Design review of a minibinder against a Trichlorobacter Se/S carrier-like protein

The target is a putative Se/S carrier protein-like domain-containing protein from Trichlorobacter.

Target sequence: MGQQVVAEGQYLAVFNSTHRVLKAEGLLKAQGLPIMLIPAPRAVQADCGLAIRFDENLREAVMQLLADQSLLPAFLCQLRGDEYIILQEFNHENH

Starting binder sequence: SEEELEEMLRFLREKLRAFERGEAEGLVVFLQFLREHGSEELKRRFMRILEEFEGDEEAFFREIRKLWERVIEEVERELRRARAQ

Predicted complex (target, then binder):
């Protein structure tokens, strides 16, 4: 019934490049992290229209792995009370 | 089954048209399909497309479209086999 793609408290890693988000997804899945590639919600401005969704408890593991591989997103946000709150922006990394 | 394959084809074609219009949902669905149903050869082709990216986004999307068409062809072959029994 519900078409809920993002649940309260989940994170979205938002990328500017389709190639980068697909590389990031492959890397994270290969490491066994339970992430999901999703269309970015309309409320989230994503240049490529895609984001990687993951649960609250995975923030450190996901972001560290992405940093180690130079695949940091453009920004990280979290769904809180019907709003996506931007938590970090990564403007000078490989984008 | 034949009916499942027919549905898969309609779905893959619909999402390819969405991808060509720039709609991100099509690509997400295609990649999920590739991971769940694609041969190992097709999955390796996808990884090669990612590895060989040299900054040319148009070339990247062309290679993704070629892969998508190959996946459709494989489902079409399976459908023909199912119809022939």
């Amino acid at each position: 019934m519900g078409q809920q793609v993002v649940a309260e408290g989940q994170y979205l890693a938002v990328f500017n490049s389709t190639h980068r988000v697909l590389k990031a997804e492959g890397l994270l899945k290969a490491q066994g992290l339970p992430i999901m590639l999703i269309p970015a919600p309309r409320a989230v401005q994503a240049d490529c229209g895609l984001a990687i969704r993951f649960d609250e408890n995975l923030r450190e593991a996901v972001m560290q792995l992405l940093a180690d591989q130079s695949l940091l997103p453009a920004f990280l946000c979290q769904l809180r009370g019907d709003e996506y709150i931007i938590l970090q922006e990564f403007n000078h990394e490989n984008h | 089954s034949e009916e499942e394959l027919e549905e898969m084809l309609r779905f893959l074609r619909e999402k390819l048209r969405a991808f060509e219009r720039g709609e991100a949902e099509g690509l997400v669905v295609f990649l999920q399909f590739l991971r769940e149903h694609g041969s190992e050869e097709l999955k390796r082709r996808f990884m090669r497309i990612l590895e060989e990216f040299e900054g040319d986004e148009e070339a990247f999307f062309r290679e993704i479209r070629k892969l998508w068409e190959r996946v459709i062809e494989e489902v079409e072959r399976e459908l023909r086999r199912a119809r022939a029994q």

All structures and binding effects described here are predicted by computation, and none has been measured in a laboratory.

The first mutant makes the replacements A24T, V28K, L31Y and F60H in the starting binder, which is the initial baseline. On the target, the original A24 touches G49 and L50, V28 lies along L37, I38 and P39, L31 meets L22, and F60 covers T18, H19 and L22. Predicted binding is much weaker, and the mutant is dropped. No reliable complex emerges, plausibly because several largely nonpolar contacts acquire polar or charged groups at once.

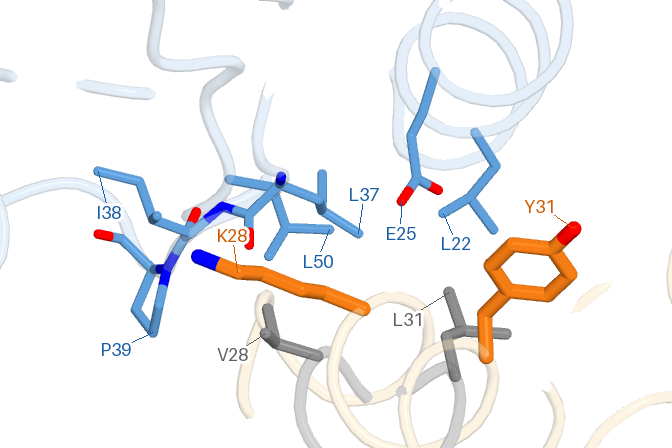
V28K and L31Y overlaid on the baseline pose near target L22, L37 and P39, with old side chains gray, new ones orange and target residues blue. Each close-up shows one of several predicted models, with close polar atoms joined by dashes; the text goes by what most predictions agree on, which may be fewer bonds.

The second mutant combines L27M, L31F, F53N and F60A. Binder L27 grazes target T18, L22 and L50, L31 meets target L22, and both phenylalanines rest against target H19, with F60 also reaching T18 and L22. Computed binding goes down sharply, so the baseline stays. The binder has no dependable placement, and stripping two rings from around target H19 may contribute.

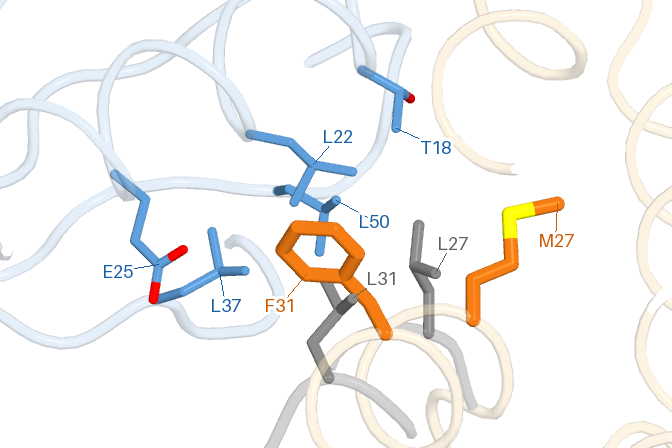
L31F and L27M beside target T18, L22, L37 and L50.

Next come F46L, L50E, F53I and F61R. Binder F46 contacts target L22, F53 target H19, and F61 target T18, while binder L50 has a backbone hydrogen bond with target H19 and leans on L22 and K23. This is a far poorer predicted binder and is set aside. Its binding mode is uncertain, perhaps because two hydrophobic contact residues become charged.

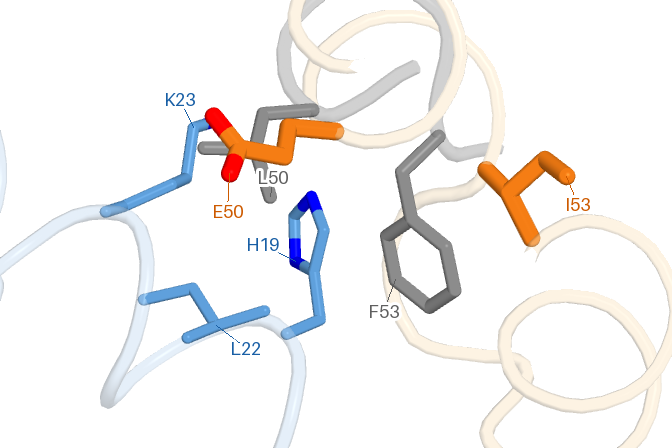
L50E and F53I beside target H19, L22 and K23.

Another mutant carries L27V, Q32K, F53Y and F61Y. Binder L27 brushes target T18, L22 and L50, Q32 has no regular partner, and F53 and F61 touch target H19 and T18 respectively. Predicted affinity decreases, leaving the baseline in place. Binder Y61 and E57 gain hydrogen bonds to target T18, and K32 grazes target L37. However, V27 and Y53 make no lasting contact, V28 loses target P39, and L31 loses target L22. The new bonds apparently do not repay the lost packing.

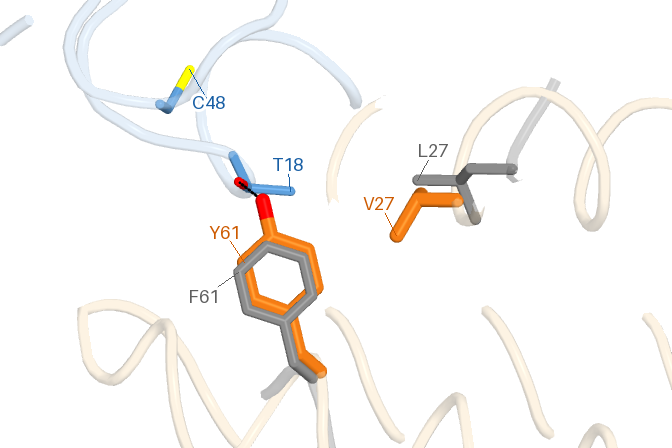
F61Y and L27V near target T18 and C48, with the old binder overlaid on the new pose.

The single replacement F46Y adds a hydroxyl to a ring in the binder's third helix that rests against target L22. It is predicted to strengthen binding and joins the baseline. Y46 touches that leucine only lightly and gains no hydrogen bond to the target, so the contacts do not explain the improvement.

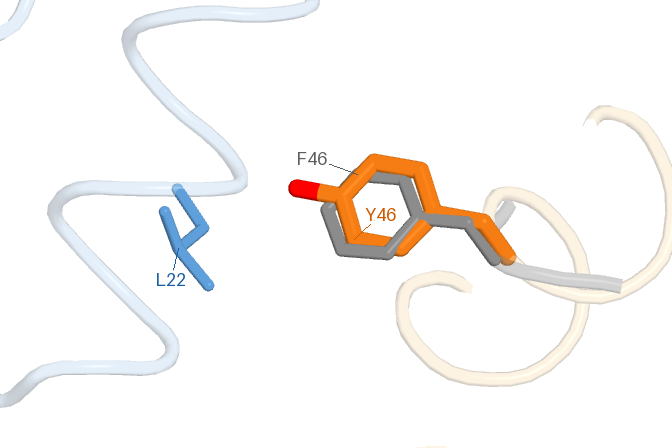
F46Y beside target L22.

E25L and L31K alter the binder's second helix, where E25 lies against target P39 and L31 against target L22. Predicted binding is far weaker, and neither is kept. The model finds no convincing complex. One possible cause is the cost of putting a charged lysine against a leucine.

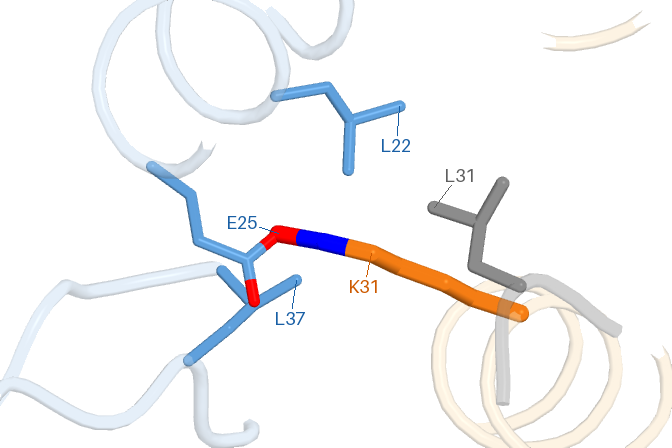
L31K near target L22, E25 and L37.

E57A shortens a glutamate in the binder's fourth helix that hydrogen bonds to target S17. Predicted affinity decreases greatly, so E57 stays. With this replacement alone the binder can no longer be placed reliably, which suggests that the carboxylate is an important polar anchor.

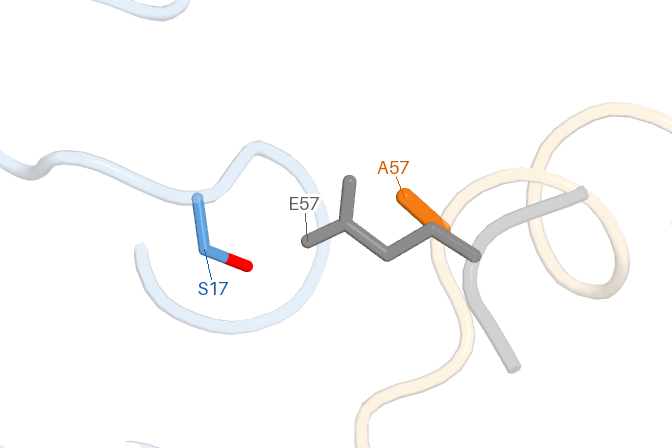
E57A overlaid on the baseline pose beside target S17.

The next mutant has A24H, E25F, V28F and F61H. Binder A24 touches target G49 and L50, E25 target P39, V28 target L37 and P39, and F61 target T18. Computed binding goes down, and the baseline holds. Binder H24 now meets target T18, H61 hydrogen bonds to it, F25 keeps target P39, and F28 adds target L50. Elsewhere, binder L27 and E57 gain contacts with target T18, and E54 takes over from F53 at target H19. The larger side chains may shift the second helix into a less favorable fit.

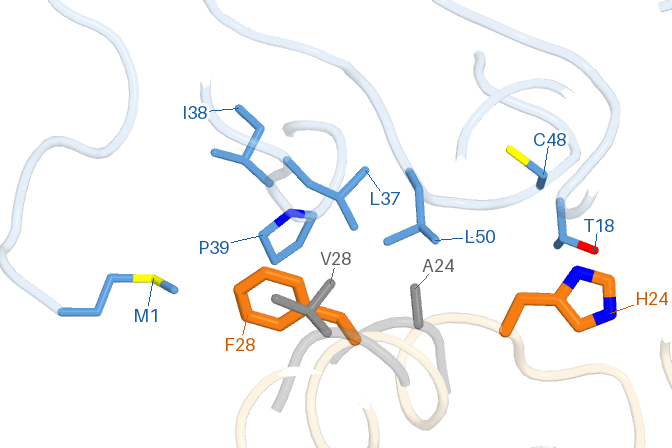
V28F and A24H among target T18, L37, P39 and L50.

R35E and F60L come as a pair. Binder R35 forms a salt bridge with target E25 but sits near the like charge of target K29, and F60 covers target T18, H19 and L22. The mutant is a better predicted binder and becomes the baseline. E35 forms a salt bridge with target K29, while L60 keeps target H19. Binder E57 moves its hydrogen bond from target S17 to T18, E54 succeeds F53 at target H19, and L31 loses target L22. Turning repulsion from the lysine into attraction is a likely benefit, though neither replacement is tested alone.

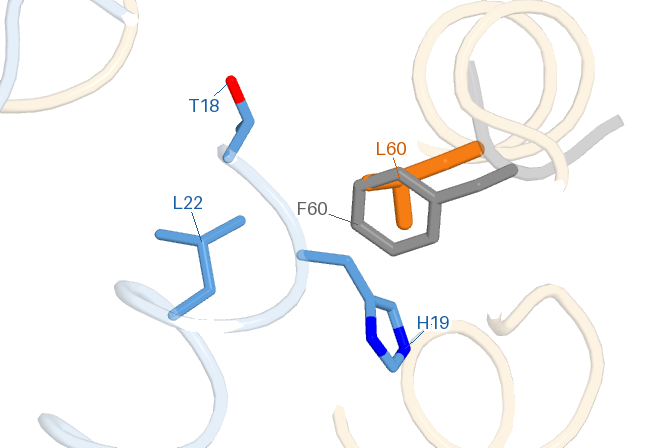
F60L beside target T18, H19 and L22.

F11S and A24E change a first-helix residue with no lasting target contact and the alanine that now sits against target P39, G49 and L50. Together they are predicted to weaken binding, and both are discarded. Binder E24 hydrogen bonds to target T18 and the G49 backbone, L27 gains target L50, and E54 forms a salt bridge with target K23, but E57 loses its bond to target T18. That loss, partial burial of E24, or an effect of S11 on the fold could outweigh the gains.

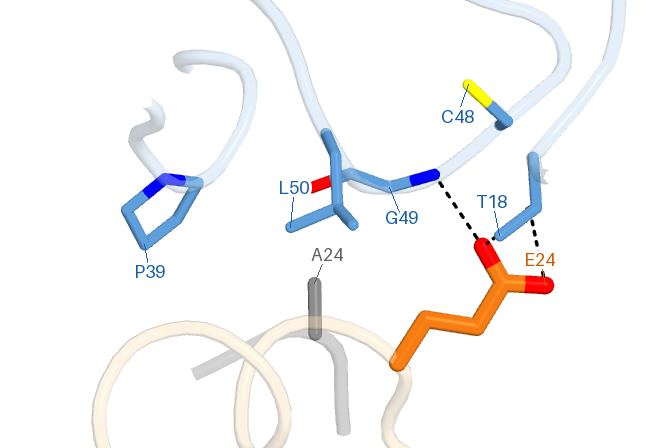
A24E near target T18, P39, G49 and L50.

A24F and L50S replace that same alanine and the binder leucine that contacts target L22 and has a backbone hydrogen bond with H19. Computed binding goes down steeply, and the baseline is unchanged. No trustworthy arrangement results. Phenylalanine may crowd the surface around target G49, while serine offers little to target L22.

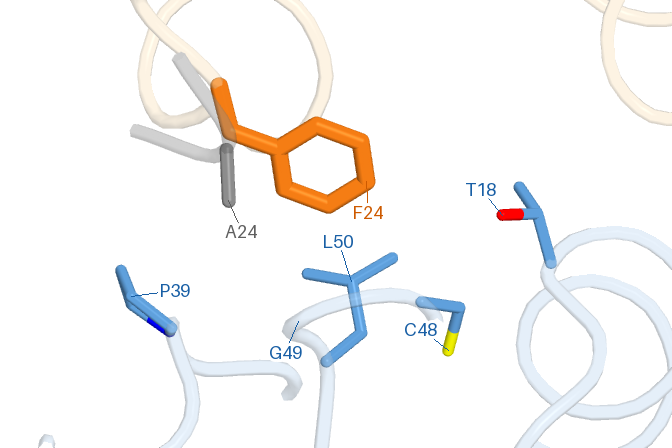
A24F near target P39, G49 and L50.

In the fourth helix, E57F and L60S replace the binder's hydrogen bond partner for target T18 and a leucine touching target H19. The result is a much poorer predicted binder, which is not retained. Its position on the target is unresolved, consistent with the earlier loss of the carboxylate in E57A, although L60S may also contribute.

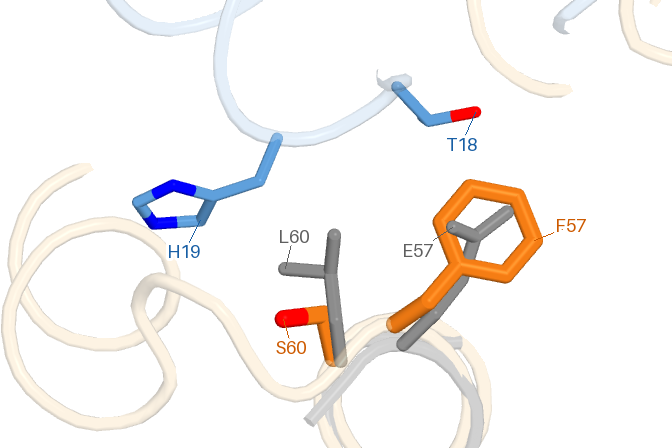
E57F and L60S overlaid on the baseline pose beside target T18 and H19.

A further mutant combines F11I, A24P, F53H and F61L. Binder F11 has no regular target partner, A24 meets target P39, G49 and L50, F53 grazes target H19, and F61 rests on target T18. Predicted affinity increases, and all four enter the baseline. P24 keeps the alanine's partners, I11 stays off the target, and H53 and L61 lightly touch target H19 and T18 respectively. A compact, rigid proline may suit its site, but the contacts neither explain the gain nor single out a replacement.

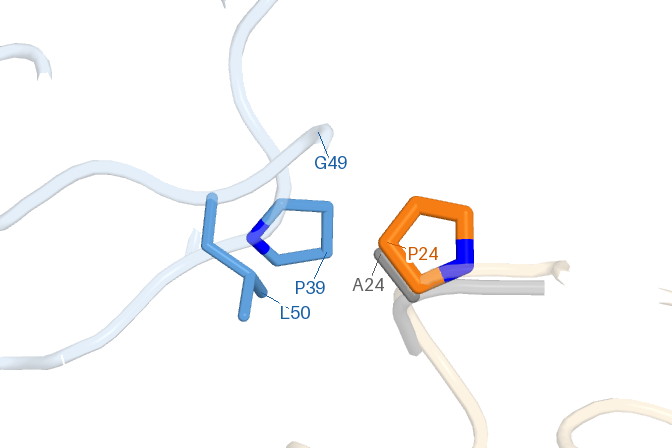
A24P beside target P39, G49 and L50.

E7R and L9V alter two first-helix binder residues without persistent target contacts. Predicted binding is weaker, so both are left behind. The new residues also stay clear of the target, yet binder P24 loses target P39, hinting at an indirect effect through the binder's fold.

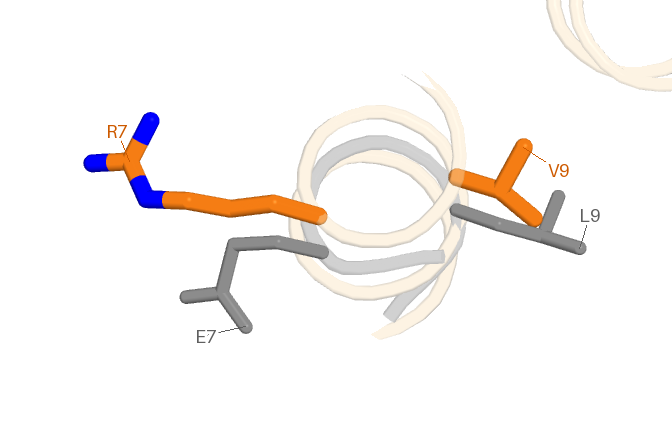
E7R and L9V, with no target residue close enough to draw.

E3R reverses a charge near the binder's N terminus, where the glutamate has no regular target partner. Computed binding is essentially unchanged, and the baseline keeps E3. The arginine finds no partner either, which probably accounts for the neutral result.

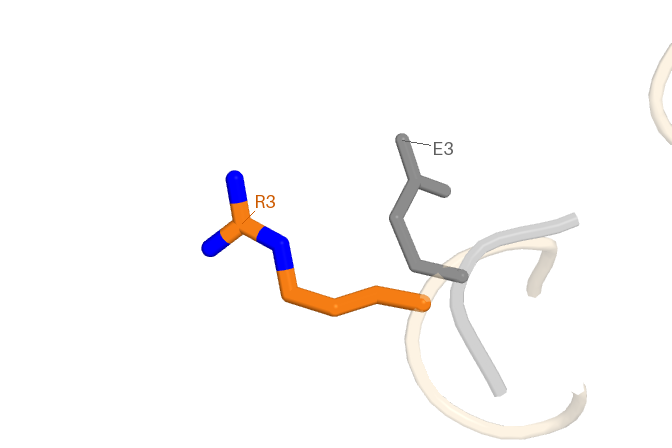
E3R, with no target residue near enough to show.

The next set is E25H, E35Y, Y46F and L60P. Binder E25 brushes target P39, E35 pairs with target K29, Y46 grazes target L22 and E25, and L60 contacts target T18 and H19. These replacements are predicted to weaken binding greatly and are dropped. The complex is too uncertain to read, but the mutant removes a salt bridge partner, reverses the favorable F46Y and puts a proline where it could disrupt the fourth helix.

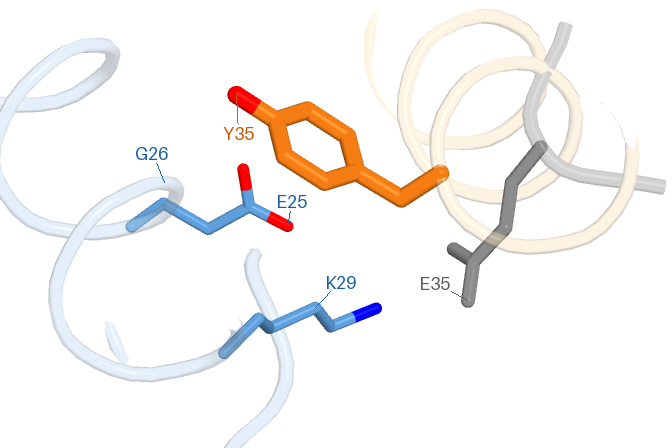
E35Y near target E25, G26 and K29.

P24L, Q32Y, H53N and I64M are made together. Binder P24 sits against target P39, G49 and L50, Q32 lacks a regular partner, and H53 and I64 skim target H19 and L22 respectively. Predicted affinity decreases, and the baseline stands. L24 touches target C48 instead, Y32 hydrogen bonds to the backbone of target L37, and N53 and M64 keep the light contacts. Binder E25 settles against target P39, but L27 loses target L22 and E35 approaches the like charge of target E25. Leucine may be too large for the proline's site, though its effect is not isolated.

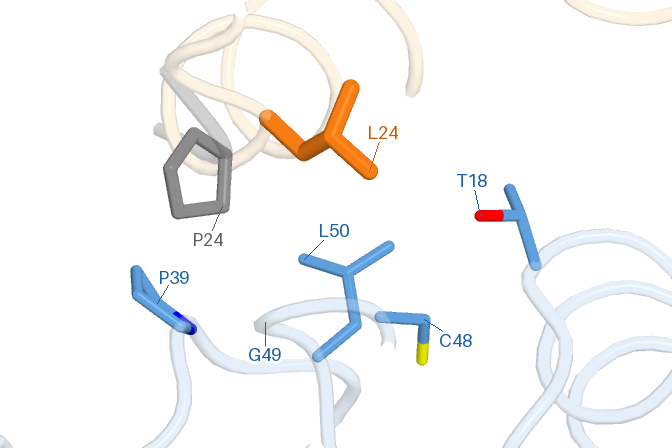
P24L near target P39, C48, G49 and L50.

The best design overall carries F11I, A24P, R35E, F46Y, F53H, F60L and F61L. Its predicted binding is much stronger than that of the starting binder, and its interface is modelled with confidence.

Final binder sequence: SEEELEEMLRILREKLRAFERGEPEGLVVFLQFLEEHGSEELKRRYMRILEEHEGDEEALLREIRKLWERVIEEVERELRRARAQ

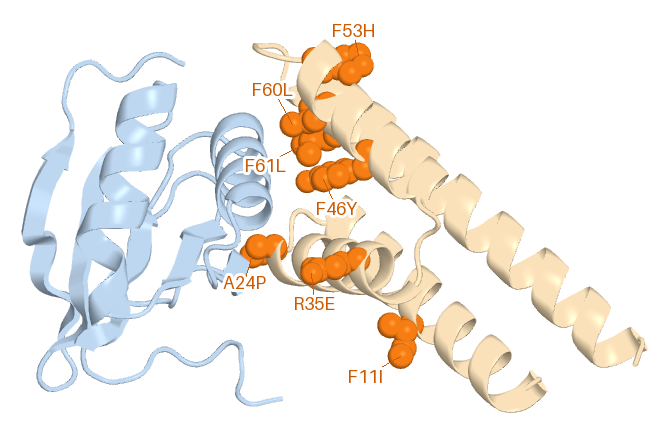
The whole final complex, with the target pale blue, the binder pale orange and side chains that differ from the start as orange spheres.

The predictions favor a binder that covers two largely nonpolar patches on this target. At the first, binder P24 meets target P39, G49 and L50, and V28 lies along target L37, I38 and P39. Compact side chains appear to suit both positions. At the second, binder leucines 27, 50 and 60 together cover target T18, H19 and L22, with binder E54 also against H19. Two glutamates supply polar anchors: binder E57 hydrogen bonds to the side chain and backbone of target T18, and E35 pairs with target K29. Glutamate at 57 and tyrosine over phenylalanine at 46 have the clearest support, because single replacements test them. The other preferences are inferred from combined changes.

The predictions disfavor removing binder E57, and they go against mutants with bulky or charged residues at binder positions 24 and 28, polar residues at 50, or small, polar or helix-breaking residues at 60. Binder L31 is also worth keeping, since every mutant that replaces it is a much poorer predicted binder, although it is not a main contact in the final complex. Extra hydrogen bonds do not improve predicted binding in the mutants that give up existing contacts along the way.